The target is a serine peptidase of the prolyl oligopeptidase family from an uncultured Acetatifactor species, or possibly one domain of it. The site takes in its N-terminal strand, its C-terminal helix and several neighboring loops.

Target sequence: MIDFYGLADMTISISEQEGDDIVPPWMLEEVLGVRYSREQAVSASALYQVTSSAPPHMILHGTNDHTVPMEQSVAYYEKLVEQGVRADLIEIERAQHGDDLFCQNQVKDKVIAFMR

Starting minibinder, 80 residues: SHYINIGIIREPGLPPEEPNLSPRQIKFFADIISEYLGRPFSSDDFLDLLRSTIARKRRRRKRPTLFENYFQRITIEIPR

Structure prediction before any mutation:
Amino acid sequence: MIDFYGLADMTISISEQEGDDIVPPWMLEEVLGVRYSREQAVSASALYQVTSSAPPHMILHGTNDHTVPMEQSVAYYEKLVEQGVRADLIEIERAQHGDDLFCQNQVKDKVIAFMR
Amino acid sequence: SHYINIGIIREPGLPPEEPNLSPRQIKFFADIISEYLGRPFSSDDFLDLLRSTIARKRRRRKRPTLFENYFQRITIEIPR
């Protein structure tokens, strides 16, 4: 599994302070008219689906991602390691969410090496 | 089999099957697949793969939550 800047845990309160969040829950309720339960968030979160049977992972995340905080991928990486799954965490310095800074030959070479 | 998962943030108003990726990102993923397979795989081939993956995901779900539509994890199986 190769994971680019995924949202691994939908249960974390997105903002205790302005500007830190993926999407504040109030925005989802106001714009989209949706409320979701903790149980729904857990079932949709890859973090809580990790078992010792999970395949090897490479996780890539930007250190300047203010849409999906890098802590999402750090937590996912730590959970995989805790379960004895081989995991690599690749931090793209200064990259934001879905940033063109991911589009480097060095990053491509790491991904291809992982697949081989 | 290898899988690529991409955390896509969808803008309101985008067509349901339309990916929210830049042309440079599309080429980057296409180049990864092309180099891994050792054969041509264009940006258009990647877009077709991505769109078909999104369409299959939508058909499997009777009613996805609006939250799931805004925060999409798109899992792509690398072709053989």

All structures and binding effects here are computed, not measured. Each variant is built on the best design so far, the incumbent, and mutations always refer to the binder.

## Loop positions 7 and 9

Is G7→N + I9→K an upgrade or a downgrade? A predicted upgrade, and it becomes the incumbent. N7 keeps glycine's backbone hydrogen bonds to target F4 and H97, adds a bond to the target's Y5 backbone, and rests against Y5 and G6. K9 still touches target T67 but gives up isoleucine's contact with H97. The asparagine's added contacts may help, though neither mutation is tested alone.

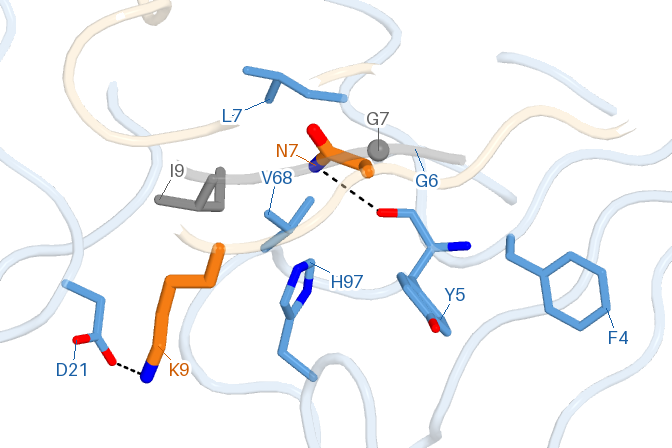
G7→N + I9→K near target F4, Y5, G6 and H97, with old side chains gray, new ones orange and target residues blue. Dashes in these pictures mark polar contacts in a single prediction; the text follows the consensus of the predictions, so the two can differ.

## Position 31 in the first helix

How would D31→N fare against the incumbent? Likely on par, so it is not kept. Both aspartate and asparagine only graze target K108, which suggests that the negative charge contributes little.

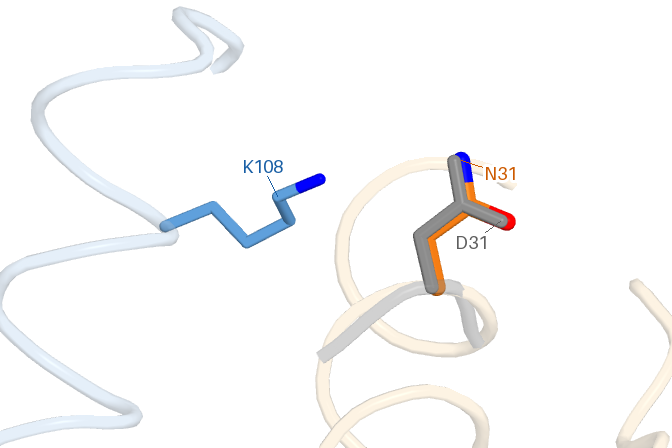
D31→N beside target K108.

## Positions 32 and 66

Does I32→N + L66→V improve binding? No, predicted binding is worse. N32 still lies against target K108 and V111 and also reaches I112, but it brings a polar amide to a largely greasy patch, a plausible cost. In the third helix, residue 66 moves from target Y36 to M27 and V31, so either mutation could be responsible.

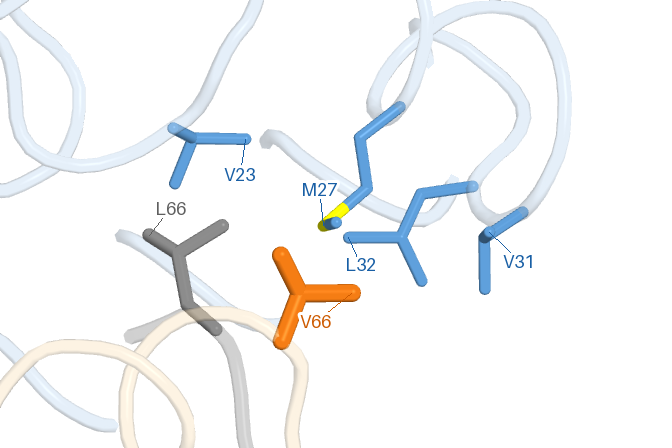
L66→V near target M27 and V31, with the old binder overlaid on the new pose.

## Positions 7 and 28

How would binding shift with N7→L + F28→Q? Probably very little, and the incumbent stays. L7 keeps the backbone bonds to target F4 and H97 and, having no polar side chain, packs against target G6, L7 and H97. In the first helix, F28 nestles among target F4, F102, C103, V107 and K108. Q28 retains the C103 contact and hydrogen-bonds to the backbone of F102 and Q104, which may offset the lost packing.

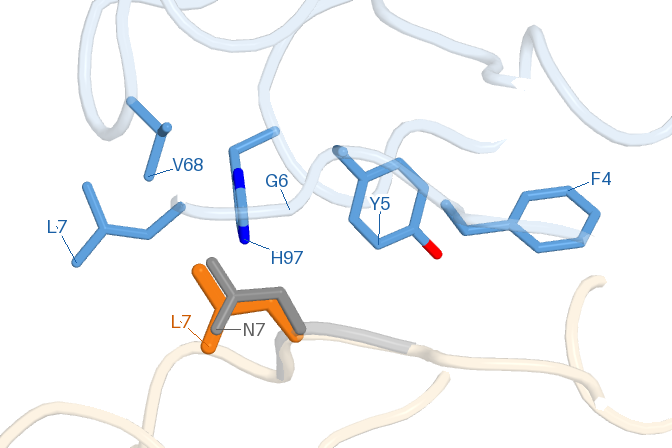
N7→L near target F4, G6, L7 and H97.

## Positions 7 and 66

Does N7→D + L66→A help, hurt or do neither? It is predicted to be neutral and is set aside. D7 loses the bonds to target F4 and Y5, gains one to the target's L7 backbone, and holds on to H97. A66 touches target Y36 just as leucine does. Both positions appear to have some latitude.

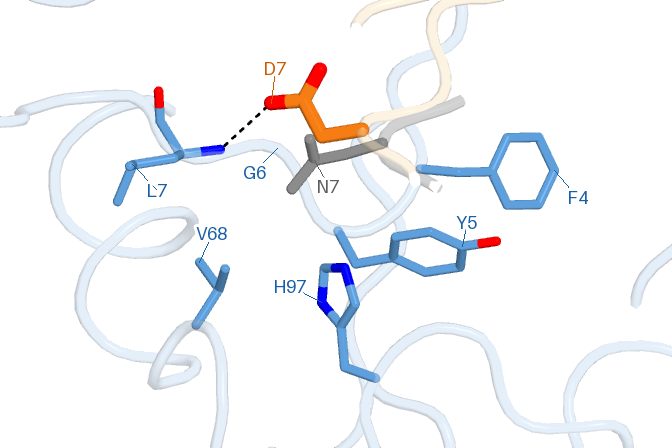
N7→D near target F4, Y5, L7 and H97.

## Positions 6 and 35

What is the expected effect of I6→R + E35→A? Much weaker binding. I6, on the binder's strand, leans on target Y5, whereas R6 finds no stable partner. A35 still touches target I112 but loses glutamate's salt bridge to K108 and the backbone bond to R116. The binder shifts, and its H2 and Y3 lose contacts with target M115 and M1. This pair alone cannot tell us which mutation matters more.

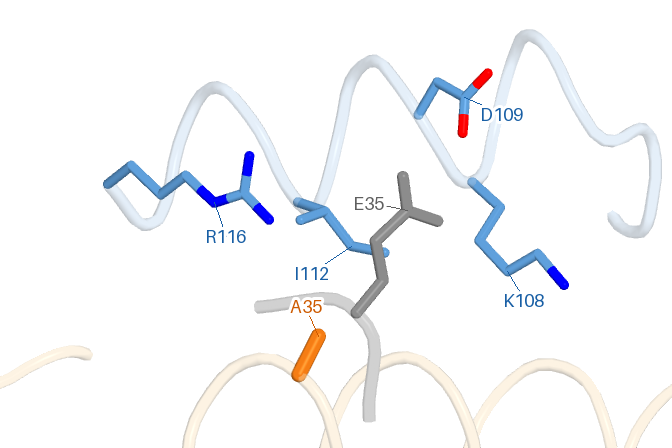
E35→A near target K108, D109, I112 and R116.

## Loop position 8

Is I8→P a step up or down? A step up in the prediction, making it the new incumbent. I8 has no lasting contact with the target, and P8 only brushes Y5 and H97, so direct packing hardly explains the gain. Proline restricts the backbone and may hold the loop in a useful shape. The hydrogen bonds of binder N7 rearrange, and binder Q25 gains one to target D100.

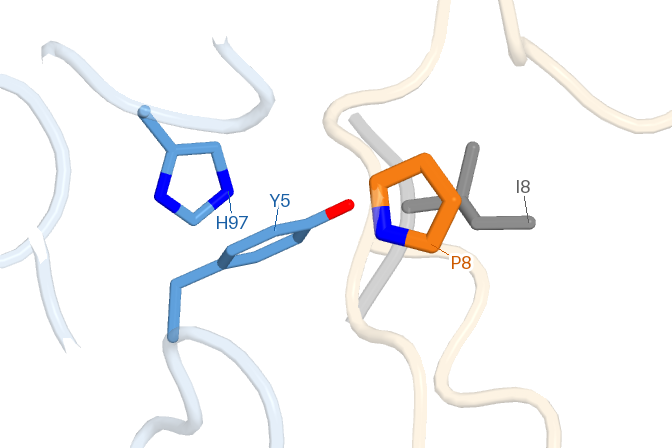
I8→P near target Y5 and H97.

## Positions 4 and 66

How would the binder fare with I4→G + L66→H? Likely far worse than the incumbent. I4 packs against target I2 and F4, while L66, in the current model, sits against target P25 and E29. Neither replacement keeps a steady contact, and the binder adopts a different pose. Glycine removes a hydrophobic side chain and favors strands poorly, making it a reasonable suspect, though the histidine may contribute.

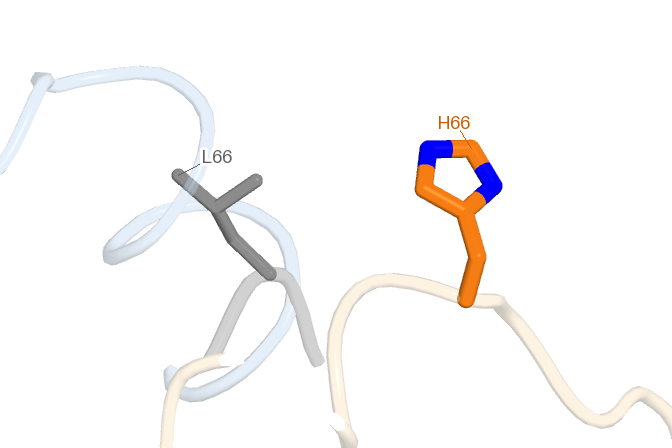
L66→H, with the old binder overlaid on the new pose and no target residue close enough to draw.

## Positions 28 and 66

Does F28→D + L66→D make the binder bind better? No, it is modelled to bind worse. Of the phenylalanine's partners on the target, D28 keeps only C103, and D66 loses hold of the target. Binder E35 also loses its salt bridge to target K108. A short, charged side chain seems ill suited to the hydrophobic pocket around position 28, but the two effects cannot be separated.

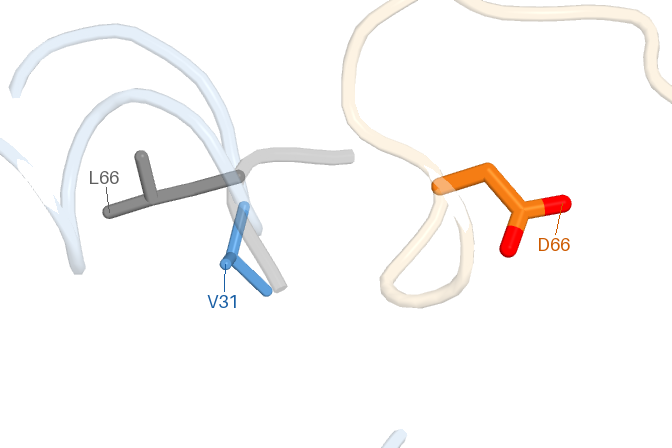
L66→D near target V31, with the old binder overlaid on the new pose.

## Positions 3 and 31

Which way would binding move with Y3→P + D31→E? It would likely weaken sharply. Y3 packs on target M1 and pairs with target I2 through its backbone. P3 does neither, and the pose shifts. E31 forms a salt bridge to target K108, while binder E35 loses its own. Proline has no backbone NH to donate, so disrupted strand pairing is the likelier cause.

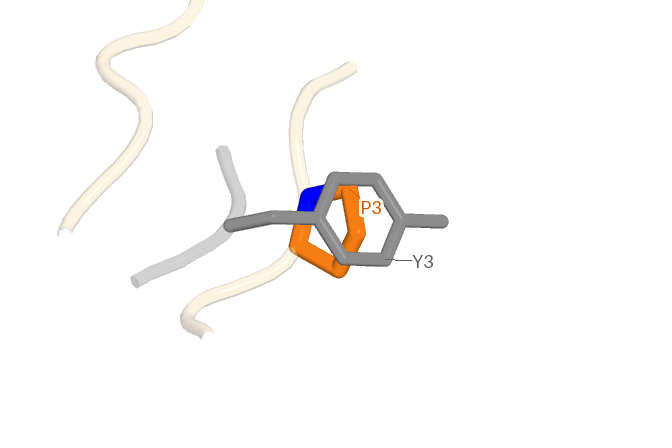
Y3→P, with the old binder overlaid on the new pose and no target residue within drawing range.

## Loop position 73

Is R73→L helpful, harmful or neutral? Neutral by prediction, so the arginine stays. It only skims target M10 and A44 in the incumbent, and leucine makes no steady contact. There seems to be little here to lose.

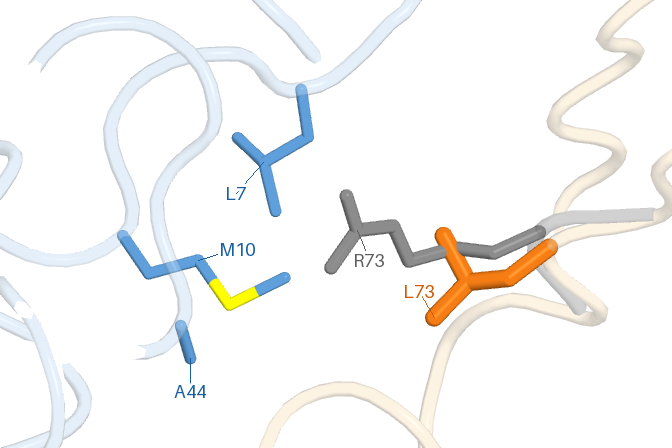
R73→L near target L7, M10 and A44.

## Valine at position 6

What should we expect from I6→V? No real effect on predicted binding, and it is not adopted. V6 preserves the packing on target Y5 and also touches F4. Like isoleucine, valine is hydrophobic, beta-branched and comfortable in a strand, which probably explains the even trade.

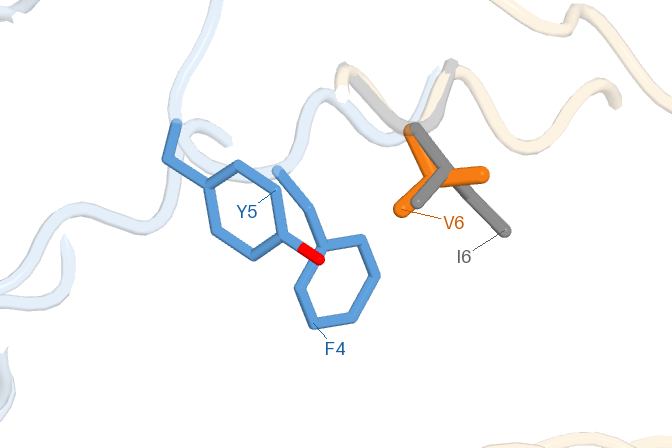
I6→V beside target F4 and Y5.

## Serine at position 6

Is I6→S an upgrade or a downgrade? A large predicted downgrade. Serine loses the packing on target Y5, the pose shifts, and binder H2 and Y3 lose contacts with target M115 and M1. New salt bridges to target K108 and R116 do not make up for it. The same losses appear in the variant containing I6→R, and here a single mutation produces them. Since valine is tolerated, position 6 appears to need a hydrophobic side chain.

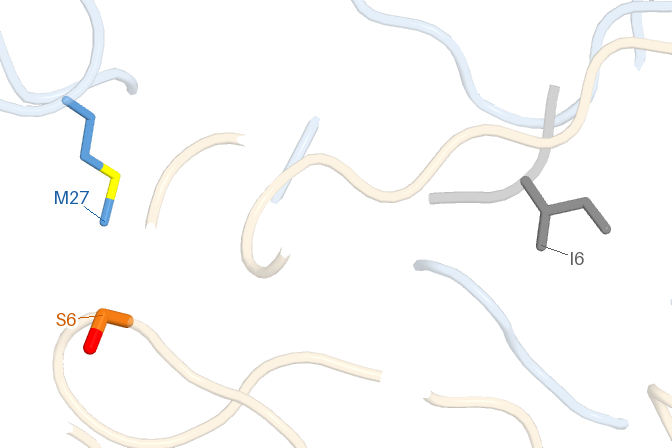
I6→S near target M27, with the old binder overlaid on the new pose.

## Strand position 3

How would Y3→L compare with the incumbent? Likely level, so it is not carried forward. Leucine maintains both the packing on target M1 and the backbone bond with target I2. The aromatic ring looks dispensable as long as the strand can still pair.

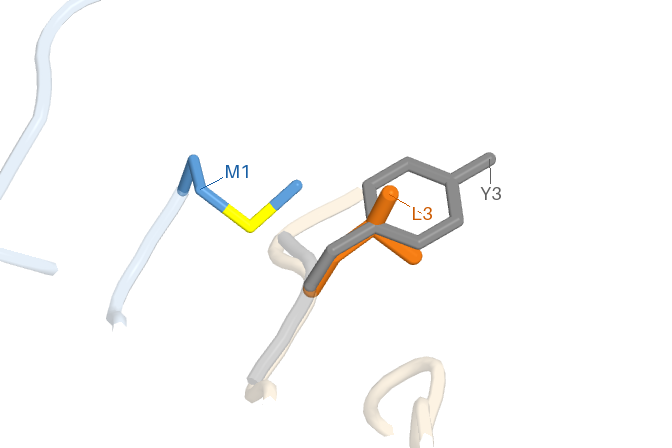
Y3→L beside target M1.

## Positions 3 and 67

Does Y3→F + F67→L strengthen binding? No, predicted binding stays about the same, and the incumbent remains. F3 reproduces tyrosine's contacts without the hydroxyl. In the third helix, L67 keeps target L7 and M10 but no longer reaches I14 and P25. A smaller hydrophobic residue apparently suffices.

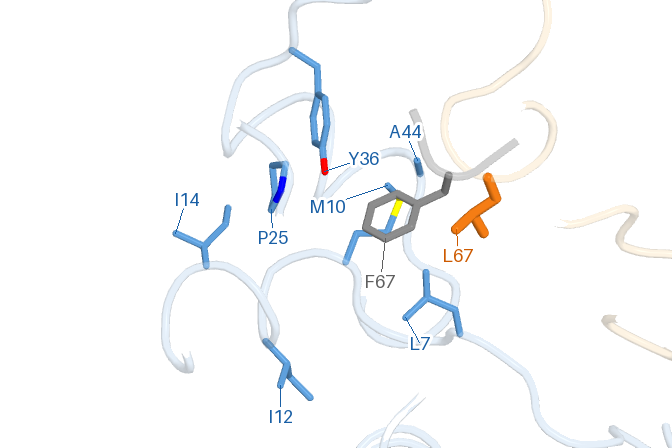
F67→L near target L7, M10, I14 and P25.

## Positions 66 and 73

How would binding respond to L66→K + R73→N? It would probably not shift, and neither mutation is kept. K66 trades target P25 and E29 for V31 and L32, presumably using the nonpolar stretch of its side chain. N73 drops the arginine's faint contacts, as leucine does.

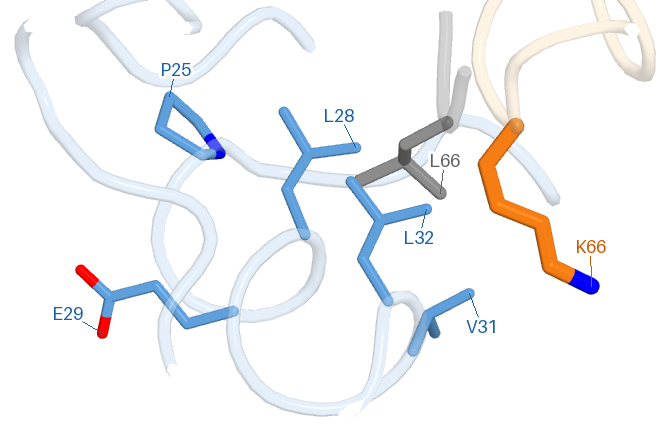
L66→K near target P25, E29, V31 and L32.

## What this target wants

The best design carries G7→N + I8→P + I9→K and is predicted to bind far better than the start, with a confidently modelled interface.

Final sequence: SHYININPKREPGLPPEEPNLSPRQIKFFADIISEYLGRPFSSDDFLDLLRSTIARKRRRRKRPTLFENYFQRITIEIPR

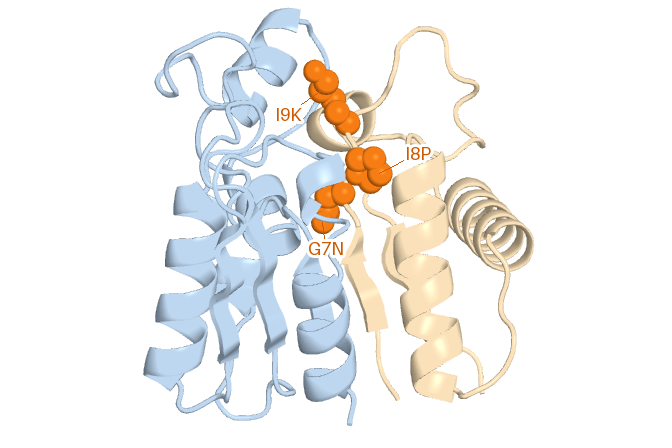
The final complex, with the target pale blue, the binder pale orange and side chains that differ from the start as orange spheres.

The predictions favor an intact binder strand, positions 3 to 6, paired with the target's N-terminal strand. Position 6 wants isoleucine or valine against target Y5, and position 3 accepts tyrosine, phenylalanine or leucine. Isoleucine at 4 is worth keeping against target I2 and F4. Avoid serine at 6. Arginine at 6, proline at 3 and glycine at 4 also look risky, though each is seen only alongside another mutation.

In the following loop, the models favor N7, P8 and K9, with the lysine forming a salt bridge to target E16 in the final complex. Only the proline's benefit is isolated, and position 7 also takes leucine or aspartate in paired variants.

The first helix covers the target's C-terminal region, with binder F28 in the pocket by target F102 and V107, binder I32 on target V111, and binder E35 paired with target K108. Glutamine at 28 appears tolerable, whereas aspartate at 28 and asparagine at 32 occur in pairs predicted to bind worse.

In the third helix, phenylalanine or leucine at 67 covers target L7 and M10. Position 66 accepts alanine or lysine, while valine, histidine and aspartate there appear only in losing pairs. Positions 31 and 73 lie at the fringe, where the substitutions tested alone leave predicted binding about the same.